# Mutations in a minibinder designed against a CarD-like protein

## Target and site

The target was a bacterial CarD-like/TRCF RNAP-interacting domain-containing protein, or possibly one domain of it. The binder was a 63-residue miniprotein.

Target sequence: MAREAAVTVKRARFKVGDSIFYPSAGVGIIKAVEDVITGGHFEACYVISFPDAKMVIKLPKTNIEKNGIRPLLDSRKLKELFKILSSKSRRRATTGNWTERCKQLERKINSGSHLELGEVVRDLARWKKQSGLSFEESMLFETACGYLVREVAAVQGIHHDVARDRIYGFIGLRS

Starting binder sequence: MKHRKFRVIIHLSGGPLIIEIEFDPDVSPEETLRKIARFIRHIISRFGGNPDYIDLEPSEEEE

Structure prediction before any mutation:
Amino acid sequence: MAREAAVTVKRARFKVGDSIFYPSAGVGIIKAVEDVITGGHFEACYVISFPDAKMVIKLPKTNIEKNGIRPLLDSRKLKELFKILSSKSRRRATTGNWTERCKQLERKINSGSHLELGEVVRDLARWKKQSGLSFEESMLFETACGYLVREVAAVQGIHHDVARDRIYGFIGLRS
Amino acid sequence: MKHRKFRVIIHLSGGPLIIEIEFDPDVSPEETLRKIARFIRHIISRFGGNPDYIDLEPSEEEE
Repeated sequence: MAREAAVTVKRARFKVGDSIFYPSAGVGIIKAVEDVITGGHFEACYVISFPDAKMVIKLPKTNIEKNGIRPLLDSRKLKELFKILSSKSRRRATTGNWTERCKQLERKINSGSHLELGEVVRDLARWKKQSGLSFEESMLFETACGYLVREVAAVQGIHHDVARDRIYGFIGLRS
Repeated sequence: MKHRKFRVIIHLSGGPLIIEIEFDPDVSPEETLRKIARFIRHIISRFGGNPDYIDLEPSEEEE
């Protein structure tokens, strides 16, 4: 808690108008900061619009890092993402608890890490090409790839179709 | 009645964390439920099973 309190003060300041990434919803825009009464005290909340997800979320500032909100990628992190997408995929596990392995993929998608998100997209794309994906794996791929497409499009100021083609080029799929 | 606004109440040892979600009017009830389920799975993933439990409730009266 002491470490988190110090880091939270340093990291807590998104402004109205800022674009952010939230792993369960994608790219959002801070529309307002509102004080709400929770449990007998005021708590500042970000009001965040997610146009593609067609929803607005009020999210308390005090747990922002644990909820996975981050700024959009800068140019350095974008290059790291593209490098990961091009890199060699991990070997597909074909034994053991399939359901638990899919939960681990979903955990990586929801981590907020562009590196982990890129690894999931890279791996699932290569497995899709090699042997196809299960229904659940296909859903995870579409979700993860959709998040990357949206963020790349927002960061580079390009249309979603162009961003999708760019990502597909890195992972070796044809659009 | 169709509900568009929901509270997700995450019960933690230090007290509840309340997150409010409002959906656009054109989102179907089925799509709303799918998006809420995805959000709840995200919360469980981030908290690693730490919440004692999670409640979902509508947060406004509907017509």

The site had two adjoining parts. The target strand running from Lys54 to Pro60 paired with the binder's second strand. Beside it, the binder's helix lay across the target's Tyr22, Pro23 and Ser24 and reached helical segments around Lys66 and Asn110.

All structures and changes in binding described here were computed, and none was measured experimentally. Each mutant was built on the best design so far, called the incumbent, and compared with it. Mutation labels always refer to the binder.

## The paired strand and the helix arginines

The double mutant L17G/R46M had far weaker predicted binding than the starting design. Binder Leu17, on the strand, had rested against target Pro60 and Asn63, while Arg46, on the helix, had hydrogen-bonded to the backbone of target Glu65, Lys66 and Ser111. Glycine offers no side chain for packing and methionine lacks arginine's donors. No reliable pose emerged, and either mutation could have been responsible.

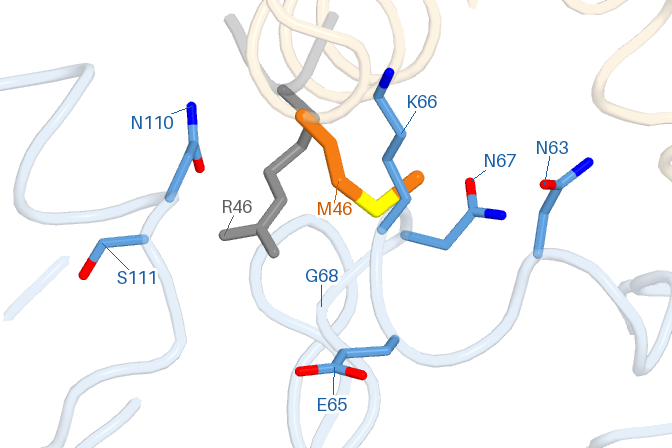
R46M, laid onto the earlier pose, is shown near target Glu65, Lys66 and Ser111, with the old side chain gray, the new one orange and target residues blue. Each close-up shows one of several predicted models, with close polar atoms joined by dashes; the text counts only contacts that most of the models share.

I19L caused a large deterioration of the modelled interface. Leucine still met target Leu59, as isoleucine had, but binder Leu17, Ile18 and Glu20 lost their packing against target Pro60, Thr38 and Lys58, respectively. Isoleucine's β-branched shape, which suits strands, may have kept these neighbours in place.

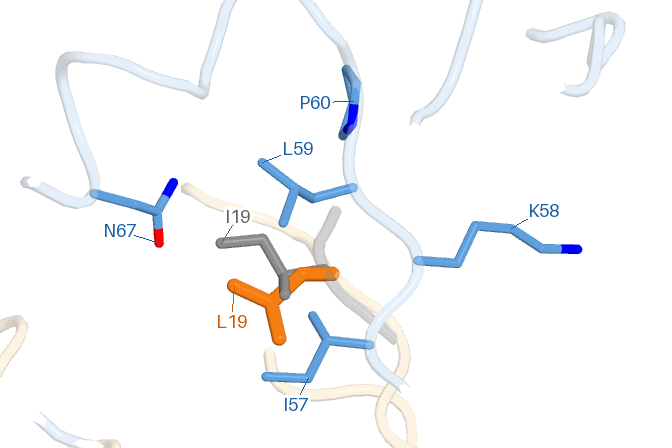
I19L is shown with target Ile57, Lys58, Leu59 and Pro60.

R41Y, on the helix, was predicted to be strongly deleterious. A salt bridge to target Glu106 became a hydrogen bond from neutral tyrosine. Binder Arg46 gained contact with target Asn67, but Leu17 and Ile18 lost theirs with target Pro60 and Thr38. The acidic partner probably favored a positive charge at position 41.

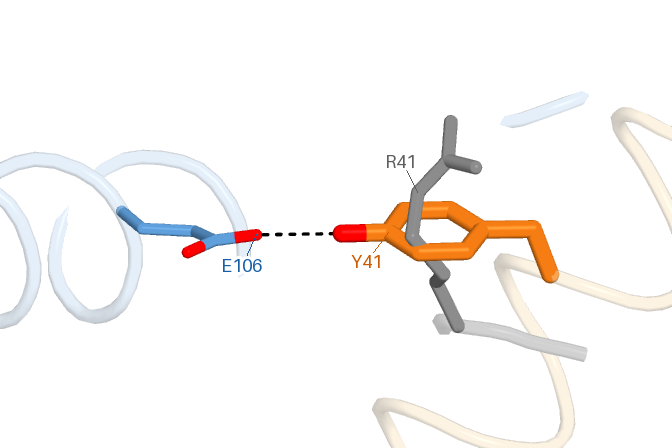
R41Y is shown with target Glu106.

With F23N, predicted binding was much weaker and the binder could not be placed with confidence. Its strand residue Phe23 had lain against target Met55. A small polar amide was presumably a poor substitute for an aromatic ring beside that nonpolar side chain.

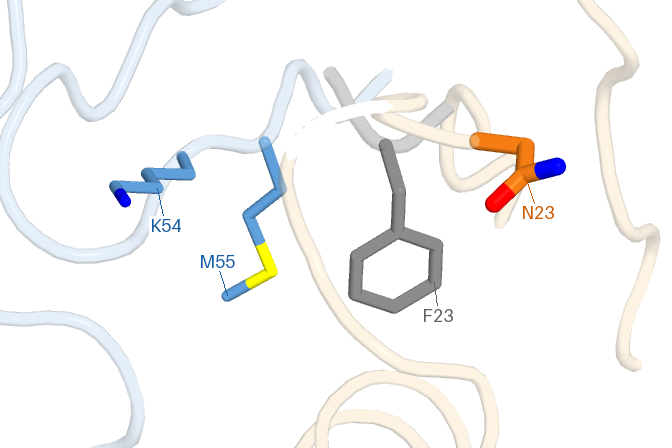
F23N, laid onto the earlier pose, is shown with target Lys54 and Met55.

## The helix end and strand position 22

The modelled interface improved with S45H/F47Y, which became the incumbent. Binder Ser45 had only grazed target Arg107 and Asn110, whereas the larger histidine packed against both. Tyr47 kept phenylalanine's contact with target Lys66 and added hydrogen bonds to Asn63 and Asn67, as its hydroxyl allowed. Binder Arg46 also engaged target Lys66 and Asn67 more fully, although Lys35 lost a hydrogen bond to the backbone of target Ala53. Both mutations were chemically plausible contributors, but neither was tested alone.

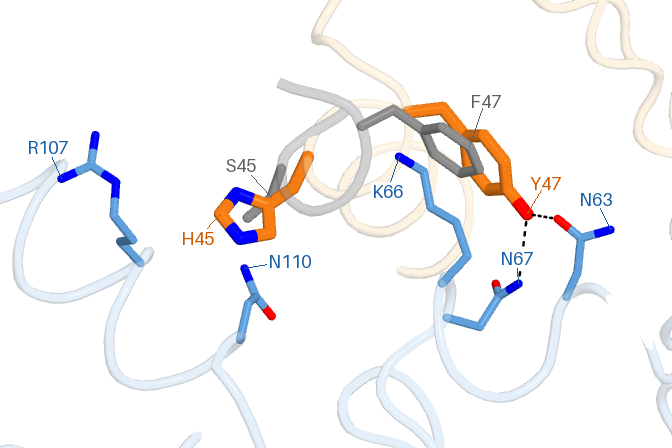
F47Y and S45H are shown with target Asn63, Lys66, Asn67, Arg107 and Asn110.

E22I was predicted to be neutral and was not retained. Binder position 22 paired with target Val56 through backbone hydrogen bonding, which isoleucine preserved. The glutamate's charge therefore appeared dispensable.

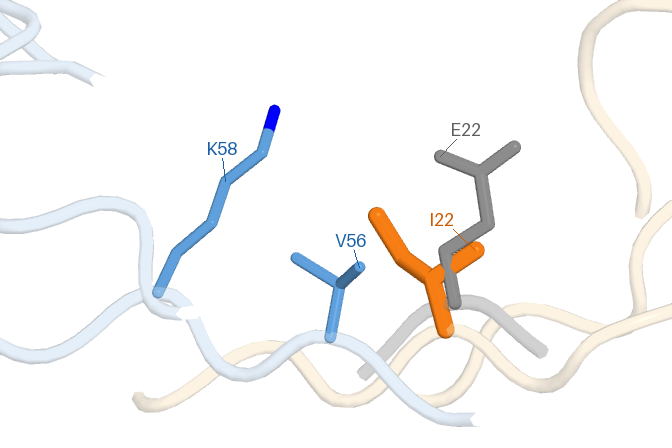
E22I is shown with target Val56 and Lys58.

R46D made predicted binding far weaker. In the incumbent, binder Arg46 hydrogen-bonded to the backbone of target Glu65, Lys66 and Asn110 and leaned on Lys66 and Asn67. The mutant had no dependable pose. Aspartate is short and negative, so it probably could neither reach nor donate to the carbonyl oxygens there.

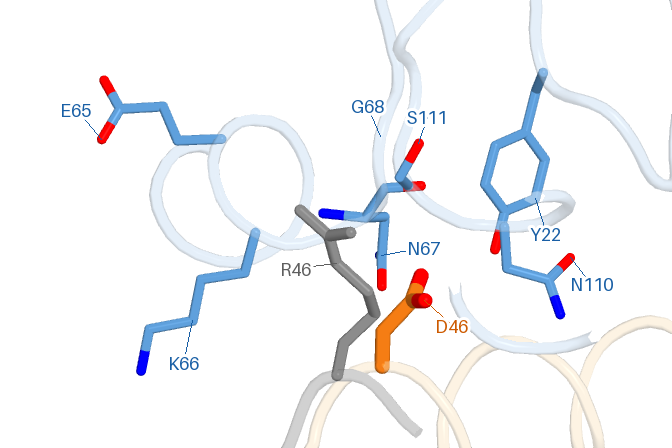
R46D is shown with target Glu65, Lys66, Asn67 and Asn110.

## The strand and the contacts around Lys66

The combination E20Y/F23K was predicted to be highly deleterious. Besides pairing with the backbone of target Lys58, binder Glu20 had packed against that residue and formed a salt bridge with it. Tyrosine removed the complementary charge, while lysine put a charge where Phe23 had met target Met55. The pose was too uncertain to show which mattered more.

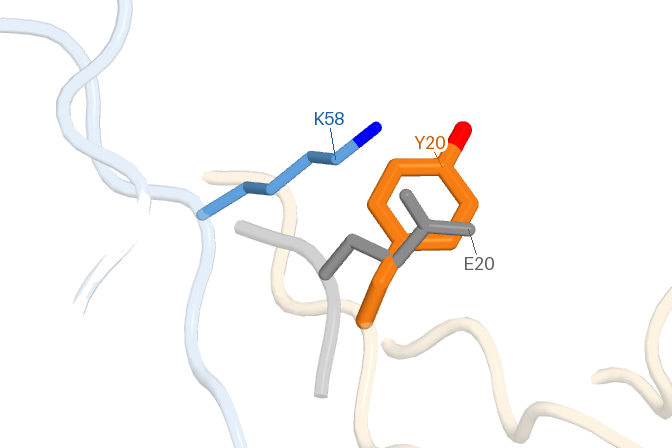
E20Y, laid onto the earlier pose, is shown with target Lys58.

Under E22G the modelled interface deteriorated sharply. Backbone pairing with target Val56 survived, but binder Leu17 lost contact with target Pro60 and Asn63, and Arg46 lost its hydrogen bond to the backbone of target Glu65. Since isoleucine had been tolerated here, glycine's flexibility and low strand propensity were likelier causes than the missing charge.

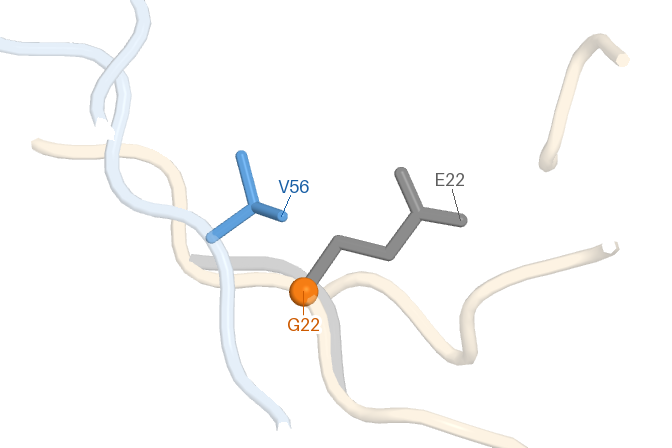
E22G is shown with target Val56.

Predicted binding fell steeply for I19L/F23A, and no trustworthy pose was obtained. The mutations altered the binder side chains facing target Leu59 and Met55. I19L had already been damaging alone in the starting design, so the cost of trimming Phe23 to a methyl group could not be judged separately.

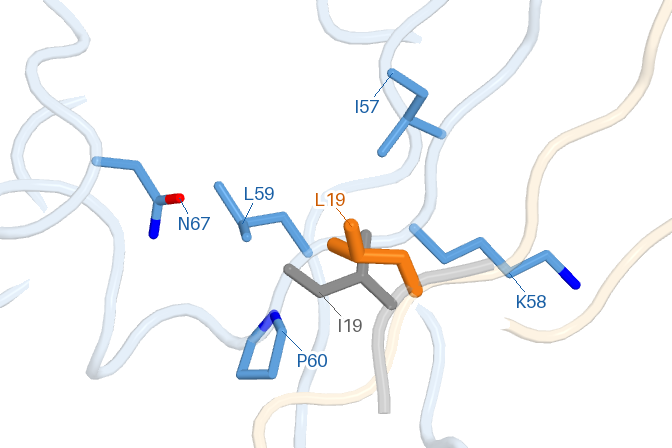
I19L is shown with target Ile57, Leu59 and Pro60.

R46P also produced a much poorer modelled interface. Proline still touched target Lys66 and Asn67 but made none of arginine's hydrogen bonds, and neighbouring binder Tyr47 lost its bonds to target Asn63 and Asn67. Proline has no donor and tends to distort helices, which may explain why the effect spread.

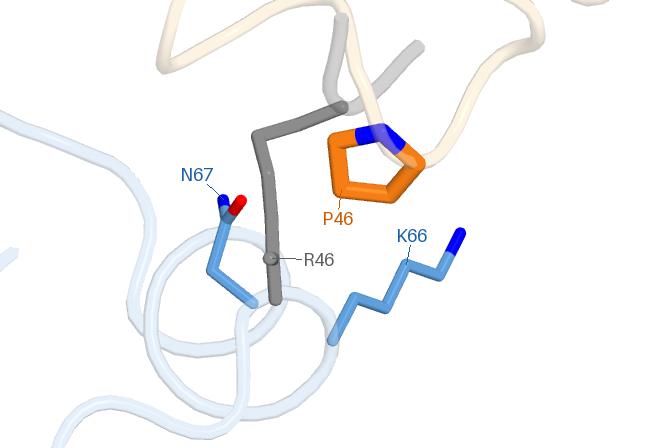
R46P is shown with target Lys66 and Asn67, with the old binder laid onto the new pose.

L17F/D24Y was predicted to weaken binding greatly. Phe17 kept leucine's contact with target Asn63 but not that with Pro60. In the loop after the binder strand, Tyr24 retained aspartate's backbone pairing and packing with target Lys54 and also reached Met55. Meanwhile, binder Arg46 lost a backbone hydrogen bond to target Lys66, and Tyr47 lost its bond to Asn67. The added bulk may have disturbed the fit, though the two rings' effects were not separated.

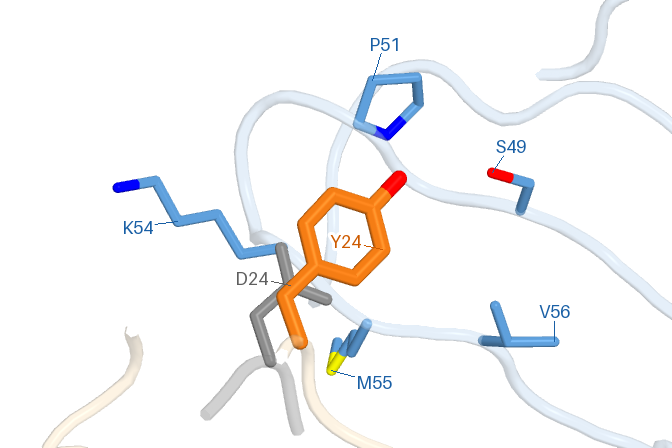
D24Y is shown with target Lys54, Met55 and Val56.

For P16Y/E20D, the predicted effect was severely deleterious and the pose unreliable. Binder Pro16 had made only a glancing contact with target Thr38, and tyrosine changed both bulk and backbone freedom there. Aspartate kept the charge of Glu20 but shortened its reach toward target Lys58, and it is less suited to strands. Either change might have accounted for the result.

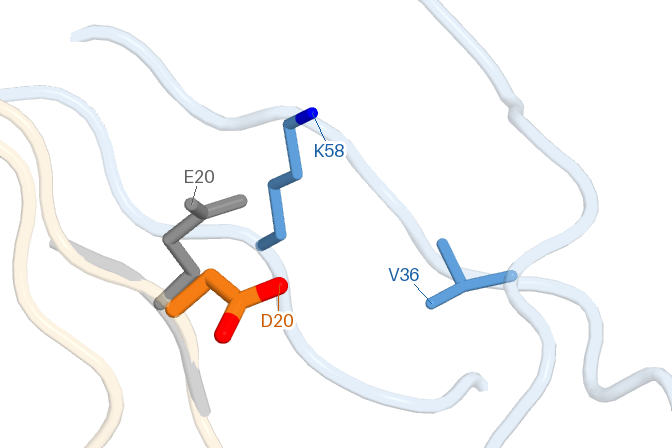
E20D is shown with target Val36 and Lys58.

E22Q/F23G likewise gave far weaker predicted binding, with no well-defined placement. Glutamine could in principle have maintained the backbone pairing with target Val56, as isoleucine had. Glycine at binder position 23 removed the ring facing target Met55 and added flexibility, making it the likelier culprit, although it was not isolated.

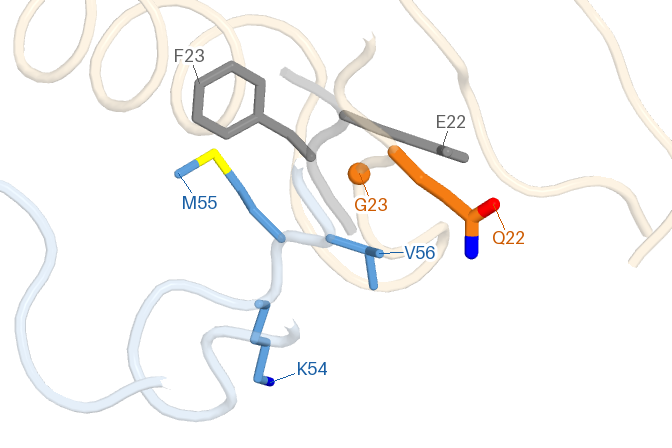
E22Q and F23G are shown with target Lys54, Met55 and Val56.

## The helix face and the adjoining strand

The modelled interface deteriorated greatly in F39M/R41H, leaving the pose unresolved. Binder Phe39 had packed against target Tyr22 and Ile57, and Arg41 had formed the salt bridge with target Glu106. Methionine lacks the flat ring, and histidine is shorter than arginine and mostly uncharged. The result agreed with R41Y but could not be assigned to one position.

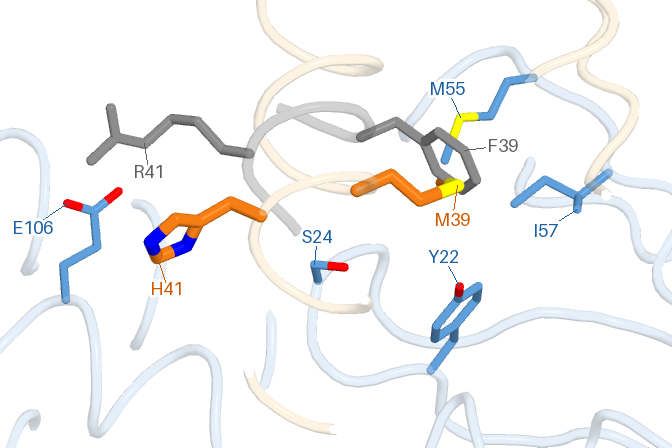
F39M and R41H are shown with target Tyr22, Ile57 and Glu106.

R38N/Y47K was predicted to be very deleterious. Binder Arg38 had only brushed target Ser24 and Tyr147, and asparagine still brushed Ser24. Lys47, however, gave up tyrosine's hydrogen bonds to target Asn63 and Asn67 and placed a positive charge near Lys66. Binder His42 lost its bond to the backbone of target Asn67, and Arg46 lost contacts with Lys66. Repulsion at position 47 was a plausible cause, without excluding a role for R38N.

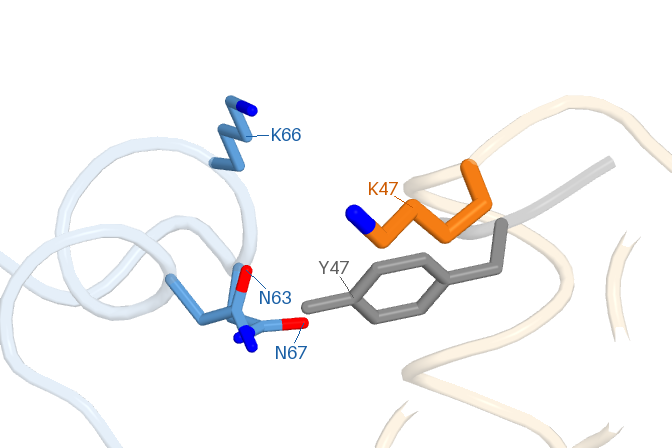
Y47K is shown with target Asn63, Lys66 and Asn67.

H42F strengthened predicted binding and was carried forward with S45H and F47Y as the new incumbent. Binder His42 had packed on target Tyr22, Pro23 and Ser24 and hydrogen-bonded to the backbone of Asn67. Phenylalanine gave up that bond but extended the packing to Asn67 and Asn110, suggesting that a larger nonpolar ring filled this spot better. Binder Arg38 gained hydrogen bonds to target Asn110 and the Pro23 backbone, and Arg34 reached target Met139. Packing was lost between binder Phe39 and target Ile57, and between binder Arg46 and target Lys66.

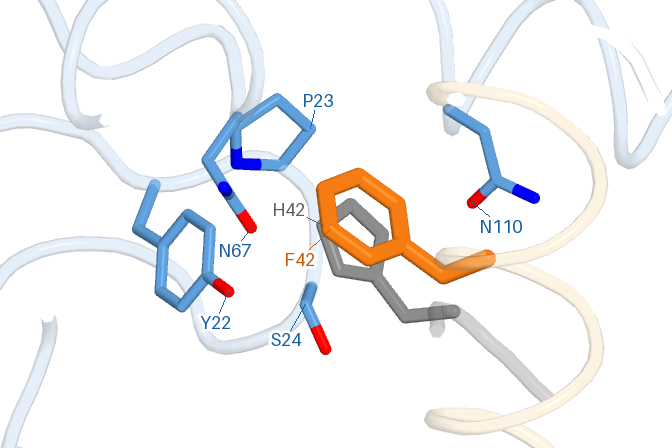
H42F is shown with target Tyr22, Pro23, Ser24, Asn67 and Asn110.

F39Q weakened predicted binding, though less drastically than the earlier deleterious mutants. The ring had packed against target Tyr22 and Ser24, whereas glutamine hydrogen-bonded to Ser24, including its backbone. Binder Glu20 gained a salt bridge with target Lys58, and Arg38 packed on Ser24. These additions apparently did not compensate for the lost aromatic packing.

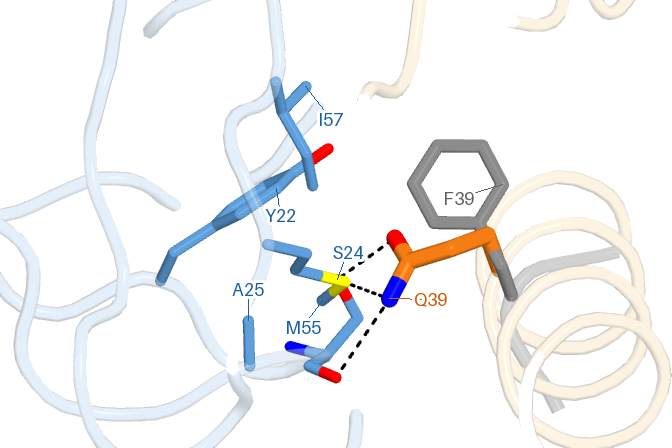
F39Q is shown with target Tyr22, Ser24 and Ile57.

I21T/R34F led to a far poorer modelled interface and a shifted pose. On the strand, Thr21 kept isoleucine's contact with target Met55, lost Ile57 and hydrogen-bonded to the Lys54 backbone. On the helix, Phe34 extended arginine's contact with target Met139 to Glu136 and Leu140. Binder Leu17 moved from target Pro60 and Asn63 to Ile57 and Leu59, Ile18 paired with target Lys58, and Ile19 left Leu59. The strand seemed to have slipped in register, and either mutation could have driven this.

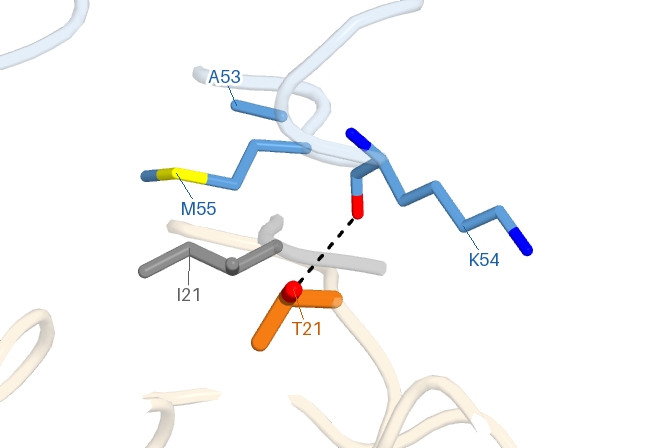
I21T is shown with target Ala53, Lys54 and Met55, with the old binder laid onto the new pose.

## The resulting design and the target's preferences

The best design carried H42F, S45H and F47Y. Its predicted binding was far stronger than that of the starting design, and its interface was modelled with confidence.

Final binder sequence: MKHRKFRVIIHLSGGPLIIEIEFDPDVSPEETLRKIARFIRFIIHRYGGNPDYIDLEPSEEEE

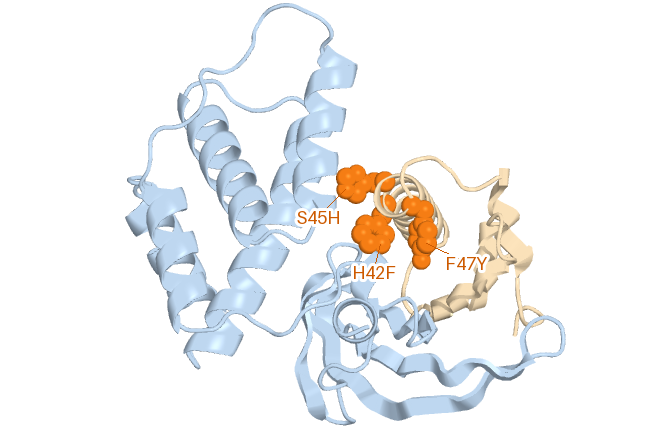
The whole final complex is shown with the target pale blue, the binder pale orange and the side chains that differ from the start as orange spheres.

Along the target strand, the predictions favored preserved backbone pairing from binder positions 20, 22 and 24, supported by nonpolar side chains: Leu17 at target Pro60, Ile19 at Leu59, Ile21 at Met55 and Ile57, and Phe23 at Met55. Single mutations supported the choices at 19 and 23, while those at 17 and 21, and glutamate at 20, rested on double mutants. Position 22 accepted glutamate or isoleucine.

On the binder helix, the predictions favored phenylalanines at 39 and 42 over the target's Tyr22–Ser24 patch, arginine at 41 opposite Glu106, and arginine at 46 to bond with the backbone around Lys66 and Asn110. His45 against target Arg107 and Asn110 was favored jointly with Tyr47, which reached Asn63 and Asn67.

The predictions argued against glycine in the paired strand, leucine at 19, replacing the rings at 23 or 39 with polar amides, losing the positive charge at 41, and aspartate or proline at 46. Less certainly, they also disfavored a positive charge at 47, beside target Lys66.